A nanobody against a bacterial GTP-binding protein

The target was a GTP-binding protein from the Terrabacteria group, possibly a single domain of it. Its binding site spanned a helix, exposed strands and neighbouring loops.

Target sequence: SMQYTFTTAIDRQLFYQFIMRLPDSVLRLKGFVTFRDLPEVTYEFQYAMGLPEYGIIDKEVPLTIVIIGESLDTNRLRNQLDMIQFT

Starting nanobody: QVQLVETGGGLVQPGGSLRLSCAASGFTISDNLIGWARQVPGKGLEWVSYILGSGRIYYQDSVKGRFTISRDNAKSTVYLQMNSLKPEDTAVYYCATILEKGRGIEPEISWGQGTQVTVSS

Modelled complex:
């Protein structure tokens, strides 16, 4: 597995594209993000068995996602997440 | 089907007040984030204020202390009381709602048709 922590709100469409293009090696993804277009709102995302779900939560939490899978290319995933983080 | 209908816009002098209303139907208002965004001429759309299903409220810094959002769940109506209006508050104001839990990765946002607020001497 790997985890990644965003330090700030991110672009919604870039994150959406990242989720839609997850490789088959990713089995589960879960965590928290905040999007730039909707400040002060934290989304909880879950992805499992190809089925994404979301919820809005009303508490302050670290903006960390956890990616679980088999034979993960963690360098590639981290680079993609860095692109979202610093765009 | 989700419907949002805004009323209450108009022309007002600086320092004046307006109250916007958003009549909502087709969903349970307390299960959704609901609030107001505005389209300022020559600029993009920005969120002004919203209420989460939990009751937590957000205000944009430029309107804090001047605008008050409220929700009447029994009437399925959200209000925006706008006091001490300034020319920079001139915009089309849209009511909008977001389902707080769902399947998929992109939450569905539903928008009203908007109501014009003009603050001018």
């Amino acid at each position: 597995s790997m985890q990644y922590t965003f330090t700030t709100a991110i672009d919604r469409q870039l994150f959406y594209q990242f989720i839609m293009r997850l490789p088959d090696s990713v089995l589960r993804l879960k965590g928290f993000v905040t999007f730039r277009d909707l400040p002060e709102v934290t989304y909880e995302f879950q992805y499992a068995m190809g089925l994404p779900e979301y919820g809005i939560i009303d508490k302050e939490v670290p903006l960390t996602i956890v990616i679980i899978g088999e034979s993960l290319d963690t360098n590639r995933l981290r680079n993609q997440l860095d692109m979202i983080q610093f765009t | 089907q989700v419907q949002l209908v805004e009323t209450g816009g108009g022309l007002v002098q600086p320092g004046g007040s307006l109250r916007l209303s958003c009549a909502a139907s087709g969903f349970t208002i307390s299960d959704n984030l609901i609030g107001w965004a505005r389209q300022v001429p020559g600029k993009g759309l920005e969120w002004v204020s919203y209420i989460l299903g939990s009751g937590r409220i957000y205000y944009q810094d430029s309107v804090k202390g001047r605008f008050t959002i409220s929700r009447d769940n029994a009437k399925s109506t959200v209000y925006l009381q706008m006091n001490s209006l300034k020319p920079e508050d001139t915009a089309v104001y849209y009511c909008a709602t977001i389902l707080e839990k769902g399947r998929g990765i992109e939450p569905e946002i539903s928008w009203g048709q908007g109501t014009q607020v003009t603050v001018s001497s």

Every structure and outcome here came from computation, with nothing measured in a laboratory. Residues are numbered sequentially along each chain, without an antibody numbering scheme.

At the start, the nanobody's CDR2 faced the target's loop residues Leu38 to Val41 and Asp58. CDR3 made backbone hydrogen bonds along target Pro52 to Ile56 and reached Tyr16 on the helix. A script chose the edits, applying each set to the best design so far, which I will call the template.

With S54D+L99F, predicted affinity decreased sharply. Binder Ser54 in CDR2 had hydrogen-bonded to target Asp58, and Leu99 in CDR3 had bonded through its backbone to target Tyr54. The variant had no reliable pose. Placing one carboxylate beside another may have caused repulsion, though the phenylalanine could also have contributed.

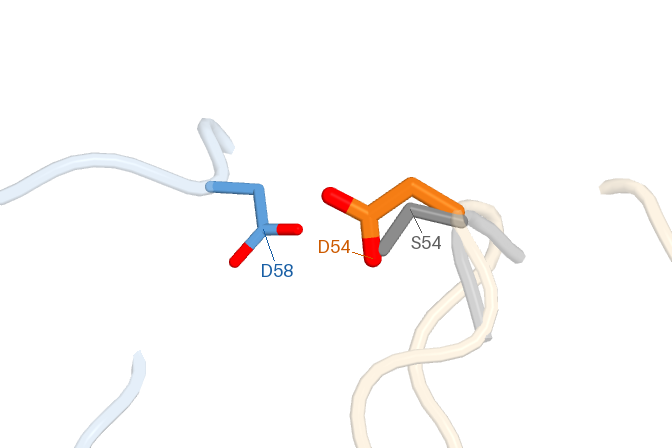
S54D near target Asp58, laid onto the earlier pose, with the old side chain gray, the new one orange and target residues blue. Throughout, dashed lines are the polar contacts of just the one model drawn; some don't hold up in repeat predictions, and the text doesn't count them.

R56K+I105L ranked better and became the template. In CDR2, lysine still lay against target Asp58 but lost arginine's salt bridges to Glu40 and Asp58 and its bond to the Glu40 backbone. In CDR3, leucine kept isoleucine's contacts with target Tyr16, Ile19, Met20, Phe45 and Pro52, and added a backbone hydrogen bond to Tyr16. Leucine may have fitted this hydrophobic patch better, but neither edit was tested alone.

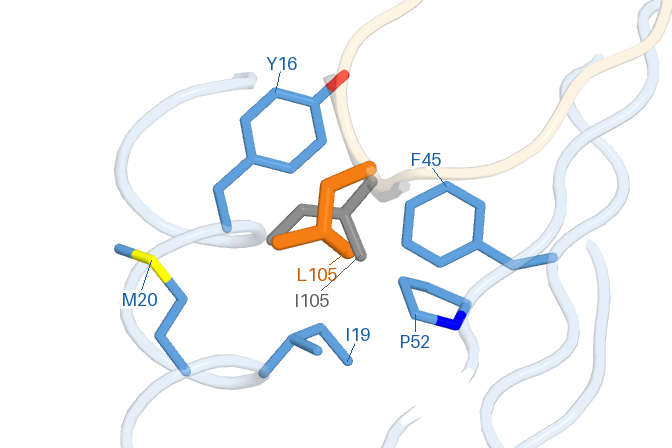
I105L among target Tyr16, Ile19, Met20, Phe45 and Pro52.

Computed binding went far down with K101R+R103F. Both original CDR3 residues had only grazed the target, Lys101 at Tyr54 and Gly55, and Arg103 at Pro52 to Tyr54. The variant could not be placed with confidence, and such faint contacts did not explain why.

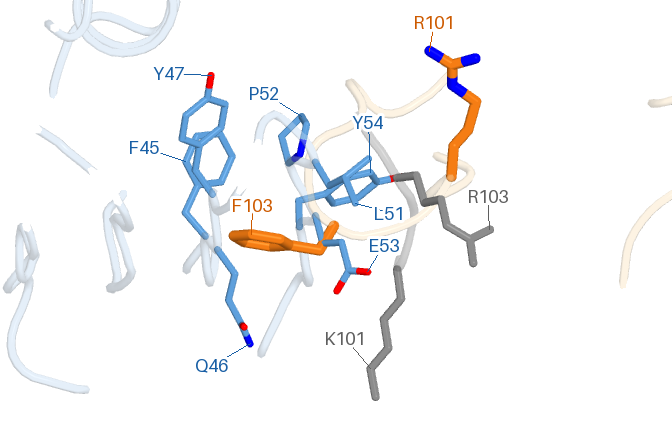
K101R+R103F laid onto the earlier pose, near target Phe45 to Tyr47 and Leu51 to Tyr54.

K56Y was far inferior by the score. Binder Lys56 had rested against target Asp58, whereas tyrosine left the complex without a dependable pose. This lone edit suggested that the acidic surroundings favored a flexible, positive side chain over a neutral ring.

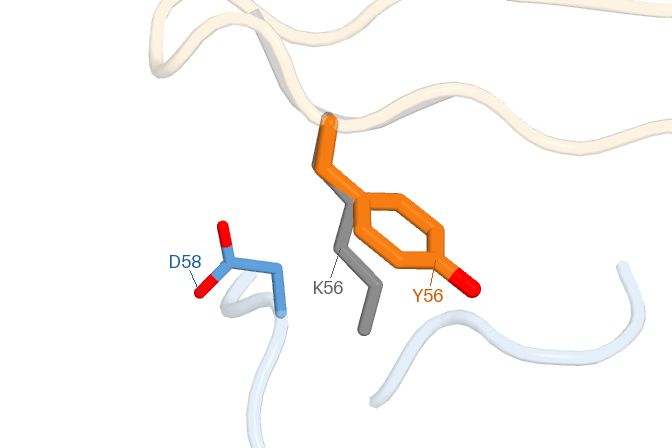
K56Y laid onto the earlier pose beside target Asp58.

Predicted affinity increased with K56R+L99K, which was carried forward. The restored Arg56 regained salt bridges to target Glu40 and Asp58, while binder Lys99 made the same backbone bond to target Tyr54 as leucine had. The recovered charge pairing was the likelier cause, since arginine's broad guanidinium group can engage neighbouring carboxylates.

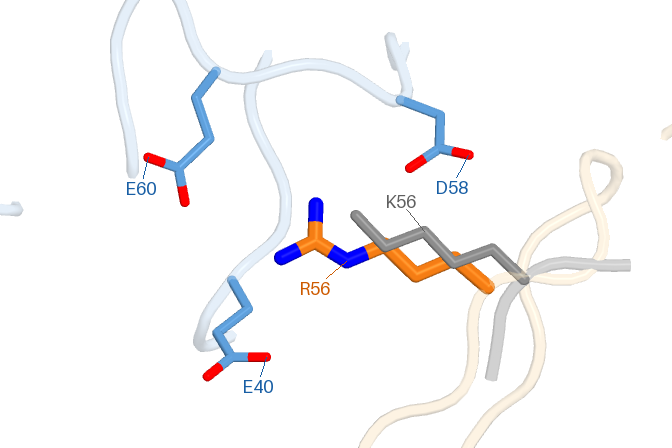
K56R with target Glu40, Asp58 and Glu60.

The variant L52V+R103A+E108T ranked much worse. Binder Leu52 in CDR2 had packed against target Asp58, which the shorter valine hardly reached. In CDR3, positions 103 and 108 made only glancing contact before and after. Lost packing may have mattered, but it gave little account of so large a drop.

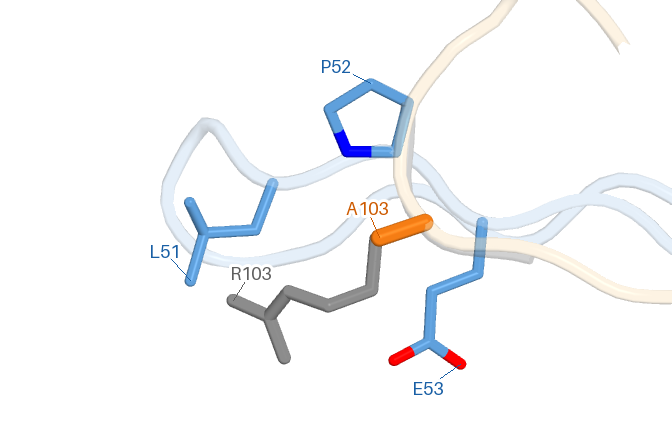
R103A near target Leu51, Pro52 and Glu53.

For S54I+I98L, computed binding went down. Binder Ile54 still touched target Asp58 but had no hydroxyl to bond with it. At the base of CDR3, Ile98 had packed on target Leu38, whereas leucine merely brushed Ile56. Either a greasy group beside a charge or the lost hydrophobic contact could have been responsible.

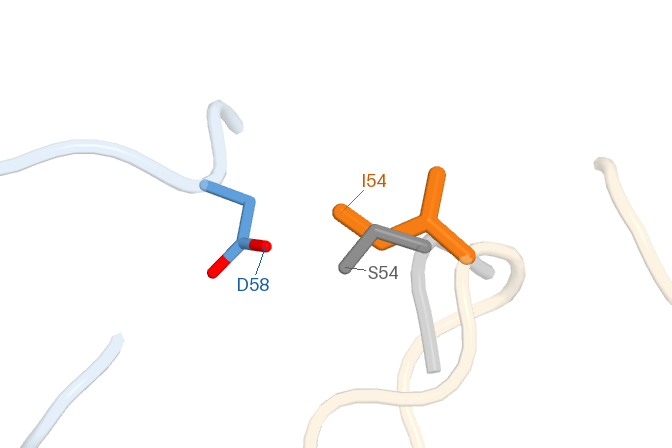
S54I beside target Asp58.

G104D+L105I was inferior to the template by the score. Binder Gly104 had shared a backbone hydrogen bond with target Pro52, which aspartate lost. Ile105 retained target Tyr16 and Pro52 but gave up Ile19, Met20, Phe45 and the backbone bond to Tyr16. Glycine can adopt conformations that other residues resist, so replacing it may have displaced this stretch of CDR3.

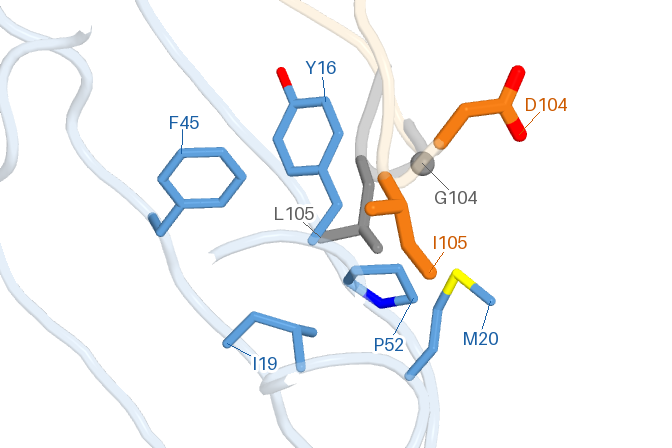
G104D+L105I with target Tyr16, Ile19, Met20, Phe45 and Pro52.

Y58H decreased predicted affinity. Binder Tyr58 in CDR2 had covered target Pro39 and Glu40, while histidine reached only Glu40. Binder Tyr50 also lost its bond to the Pro39 backbone, and Ile98 came away from target Leu38. The larger ring apparently helped seat this whole target loop.

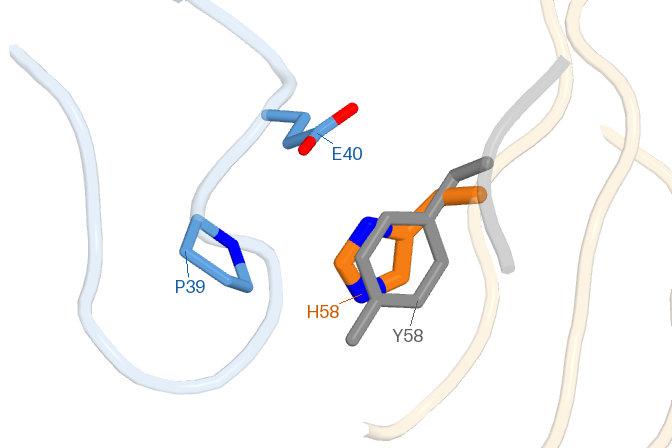
Y58H against target Pro39 and Glu40.

S54R+E100Y ranked worse. Binder Arg54 replaced serine's hydrogen bond to target Asp58 with a backbone-mediated one, and the neighbouring Arg56 stopped packing there. In CDR3, Tyr100 reproduced glutamate's backbone bond and packing with target Ile56. The added arginine may have crowded the existing one, though the tyrosine's part was unresolved.

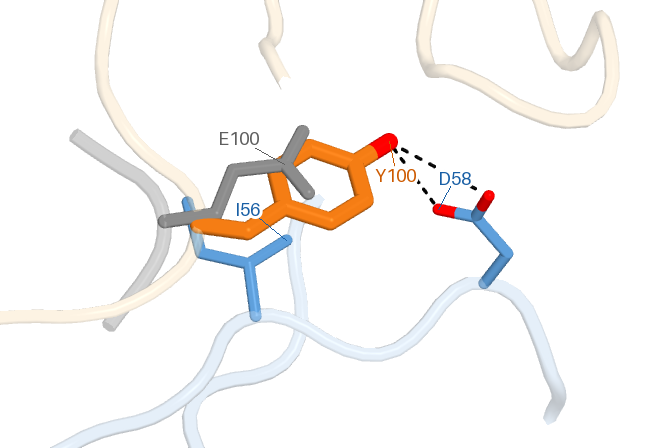
E100Y with target Ile56 and Asp58.

With E100M+E106W+P107I, computed binding went down steeply. These CDR3 positions had contacted target Ile56, Tyr16, and the Tyr43 and Tyr54 pair, respectively. No trustworthy pose emerged. Removing proline's constraint while adding hydrophobic bulk could have reshaped the loop, but no single edit could be blamed.

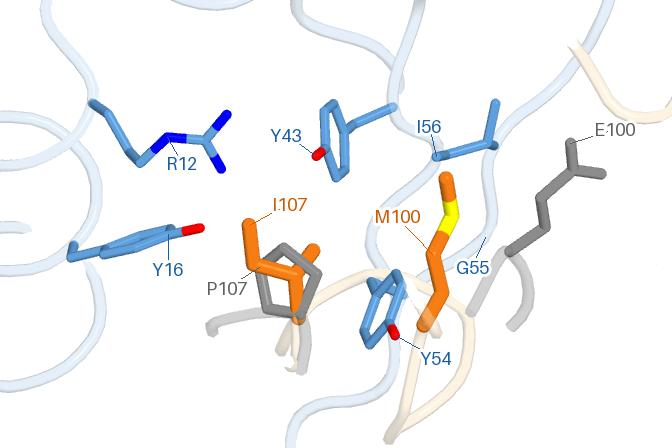
E100M+P107I laid onto the earlier pose, near target Arg12, Tyr16, Tyr43 and Tyr54 to Ile56.

Predicted affinity decreased with R103L+G104T. Binder position 103 stayed peripheral, but Thr104 lost glycine's backbone bond to target Pro52. Next door, Leu105 lost its bond to target Tyr16 and its packing on Met20. This echoed the aspartate variant and strengthened the inference that position 104 had little tolerance for a side chain.

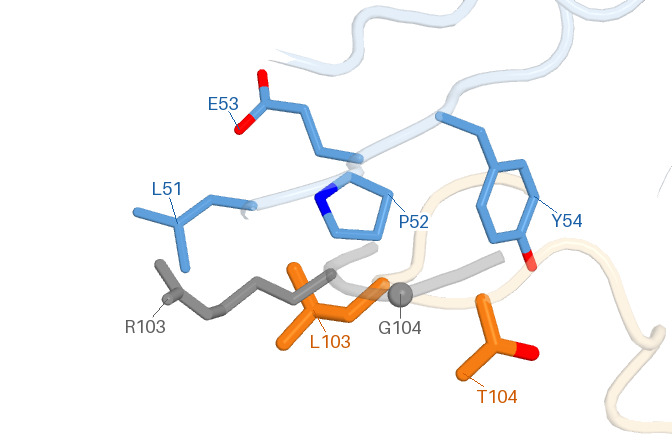
R103L+G104T near target Leu51 to Tyr54.

S54Q left the ranking essentially unchanged, so the template stayed. Glutamine packed on target Asp58 without serine's hydrogen bond. Binder Arg56 traded its salt bridge with Asp58 for one with target Glu60, and Leu52 gained contact with target Ile56. The serine bond thus seemed dispensable when nearby contacts could rearrange.

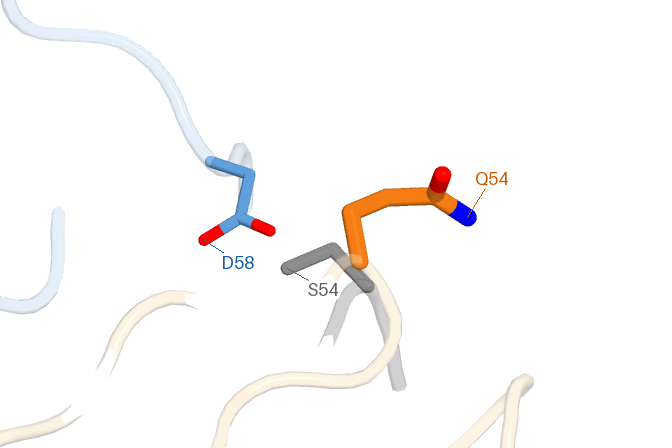
S54Q beside target Asp58.

G102Y was superior by the score and became the template. Binder Gly102 had offered only a backbone bond to target Tyr54. Tyrosine kept it, packed against target Tyr43 and Tyr54, and hydrogen-bonded to Arg12. Binder Leu52, Arg103 and Leu105 gained packing on target Ile56, Glu53 and Arg12, respectively, although Lys99 and Leu105 lost their backbone bonds and Leu105 left Ile19. An aromatic ring with a polar tip plausibly suited a surface of tyrosines bordered by arginine.

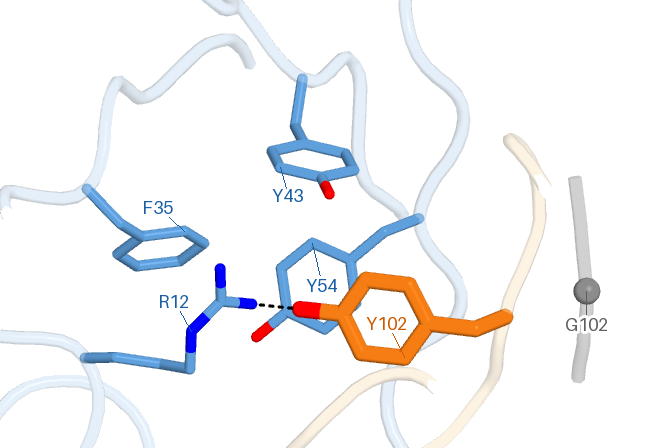
G102Y with target Arg12, Phe35, Tyr43 and Tyr54.

R56Y+K101R ranked far worse. Binder Tyr56 hydrogen-bonded to target Glu40 but gave up arginine's salt bridge and packing with Asp58. Arg101 settled against target Gly55, and Leu105 shifted from target Arg12 toward Met20 and Pro52. A neutral hydrogen bond was probably a poor substitute for the charge pair.

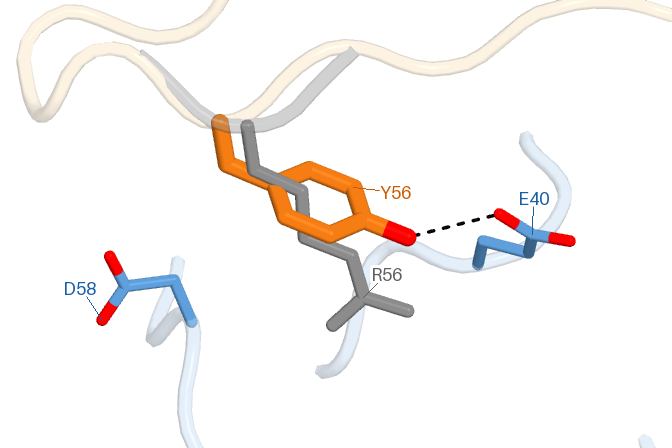
R56Y with target Glu40 and Asp58.

With R56Y alone, computed binding went far down. The ring packed on target Glu40, Val41 and Asp58, but the salt bridge was gone, and binder Tyr102 and Leu105 lost their contacts with target Arg12. This edit was therefore sufficient for a large loss, and broader packing apparently could not replace the positive charge.

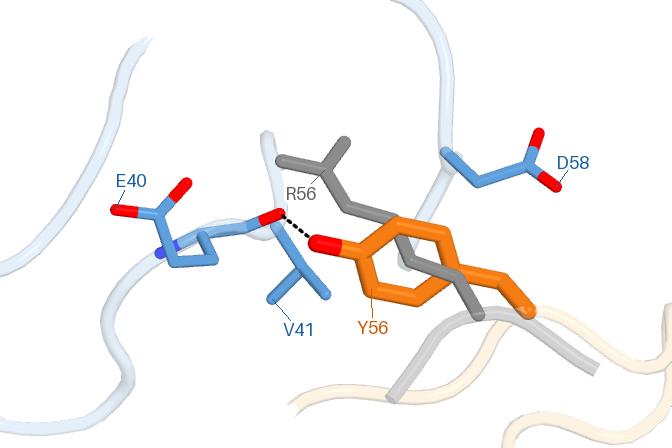
R56Y with target Glu40, Val41 and Asp58.

K99P+K101R+R103F increased predicted affinity and was carried forward. Neither lysine nor proline at binder position 99 held steady contact with the target. Arg101 formed a salt bridge with target Glu53, which lysine had not, and Phe103 took over arginine's packing there. Binder Leu33 in CDR1 gained contact with target Ile56, while Leu105 added a backbone bond to target Arg12 and Glu106 packed against it. K101R+R103F had fared badly on an earlier template, so context evidently mattered. Tyr102 or the stiffer Pro99 may have positioned the loop to accept the pair.

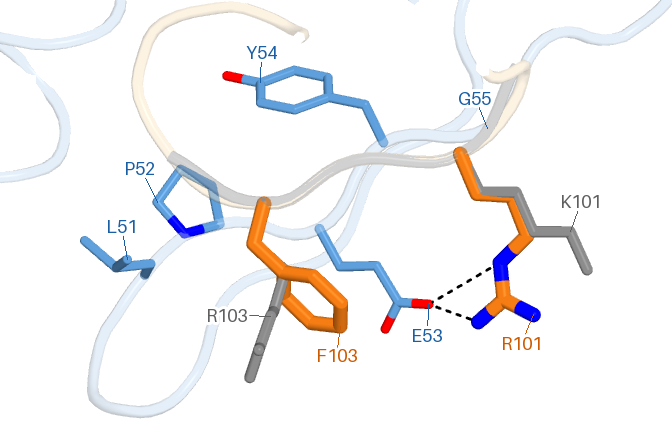
K101R+R103F along target Leu51 to Gly55.

F103W+P107L was much inferior by the score. Tryptophan packed on target Glu53 as phenylalanine had, and Leu107 pressed on target Arg12, which proline had only skimmed. Binder Leu105 moved from target Arg12 and Gln13 toward Met20 and Pro52, losing its backbone bond. The extra bulk or the missing proline may have altered how CDR3 met the helix.

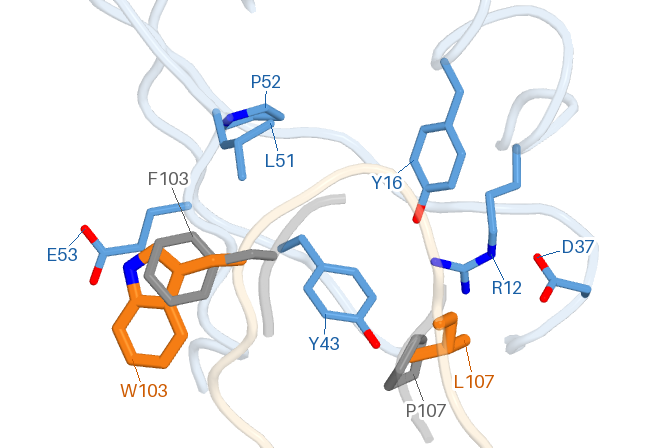
F103W+P107L near target Arg12, Tyr16, Tyr43 and Leu51 to Glu53.

Predicted affinity decreased greatly with Y102H+F103S. Histidine preserved the backbone bond and packing on the target tyrosines but lacked the hydrogen bond to Arg12. Serine exchanged packing on target Glu53 for a hydrogen bond. Binder Leu105 again left target Arg12 and Gln13, suggesting that the larger rings together helped hold the loop against that part of the helix.

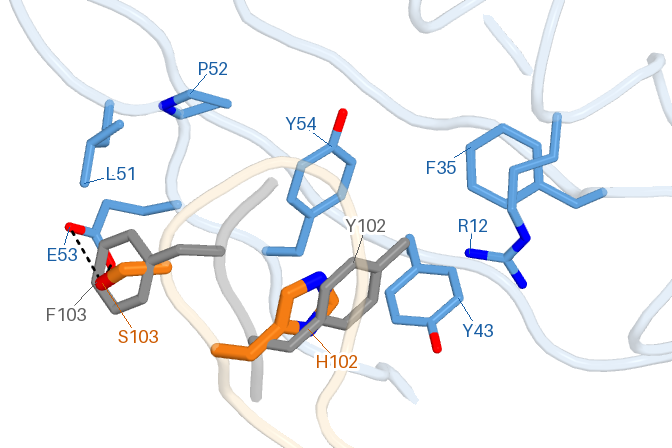
Y102H+F103S with target Arg12, Phe35, Tyr43 and Leu51 to Tyr54.

The best design overall was the template produced by K99P+K101R+R103F. It differed from the start by L99P+K101R+G102Y+R103F+I105L, ranked far better, and had a confidently predicted interface.

Final nanobody: QVQLVETGGGLVQPGGSLRLSCAASGFTISDNLIGWARQVPGKGLEWVSYILGSGRIYYQDSVKGRFTISRDNAKSTVYLQMNSLKPEDTAVYYCATIPERYFGLEPEISWGQGTQVTVSS

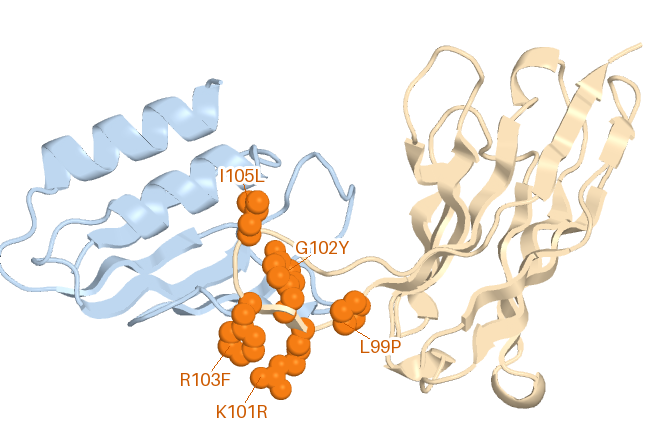
The whole final complex, with the target pale blue, the binder pale orange and side chains that differ from the start as orange spheres.

What, then, did this target want? The predictions favored a CDR3 whose backbone paired with target Pro52, Tyr54 and Ile56 through binder Gly104, Tyr102 and Glu100. Tyrosine at 102 was the one improvement isolated by a single edit, covering the target's aromatic surface and reaching Arg12. They also favored leucine at 105 against the helix and, in the later context, proline at 99 with Arg101 and Phe103 beside target Glu53.

On the CDR2 side, the predictions favored a positive residue at 56, probably arginine, facing target Asp58, with Tyr58 over target Pro39 and Glu40 and a neutral polar residue at 54. Binder Leu33, Trp47, Tyr50 and Ile98 supplied hydrophobic packing around target Leu38. The clearest things to avoid were tyrosine at 56 and histidine at 58. Less certainly, because these edits came in combination, the predictions also argued against a side chain at 104, a charged or greasy residue at 54, and the loss of Pro107.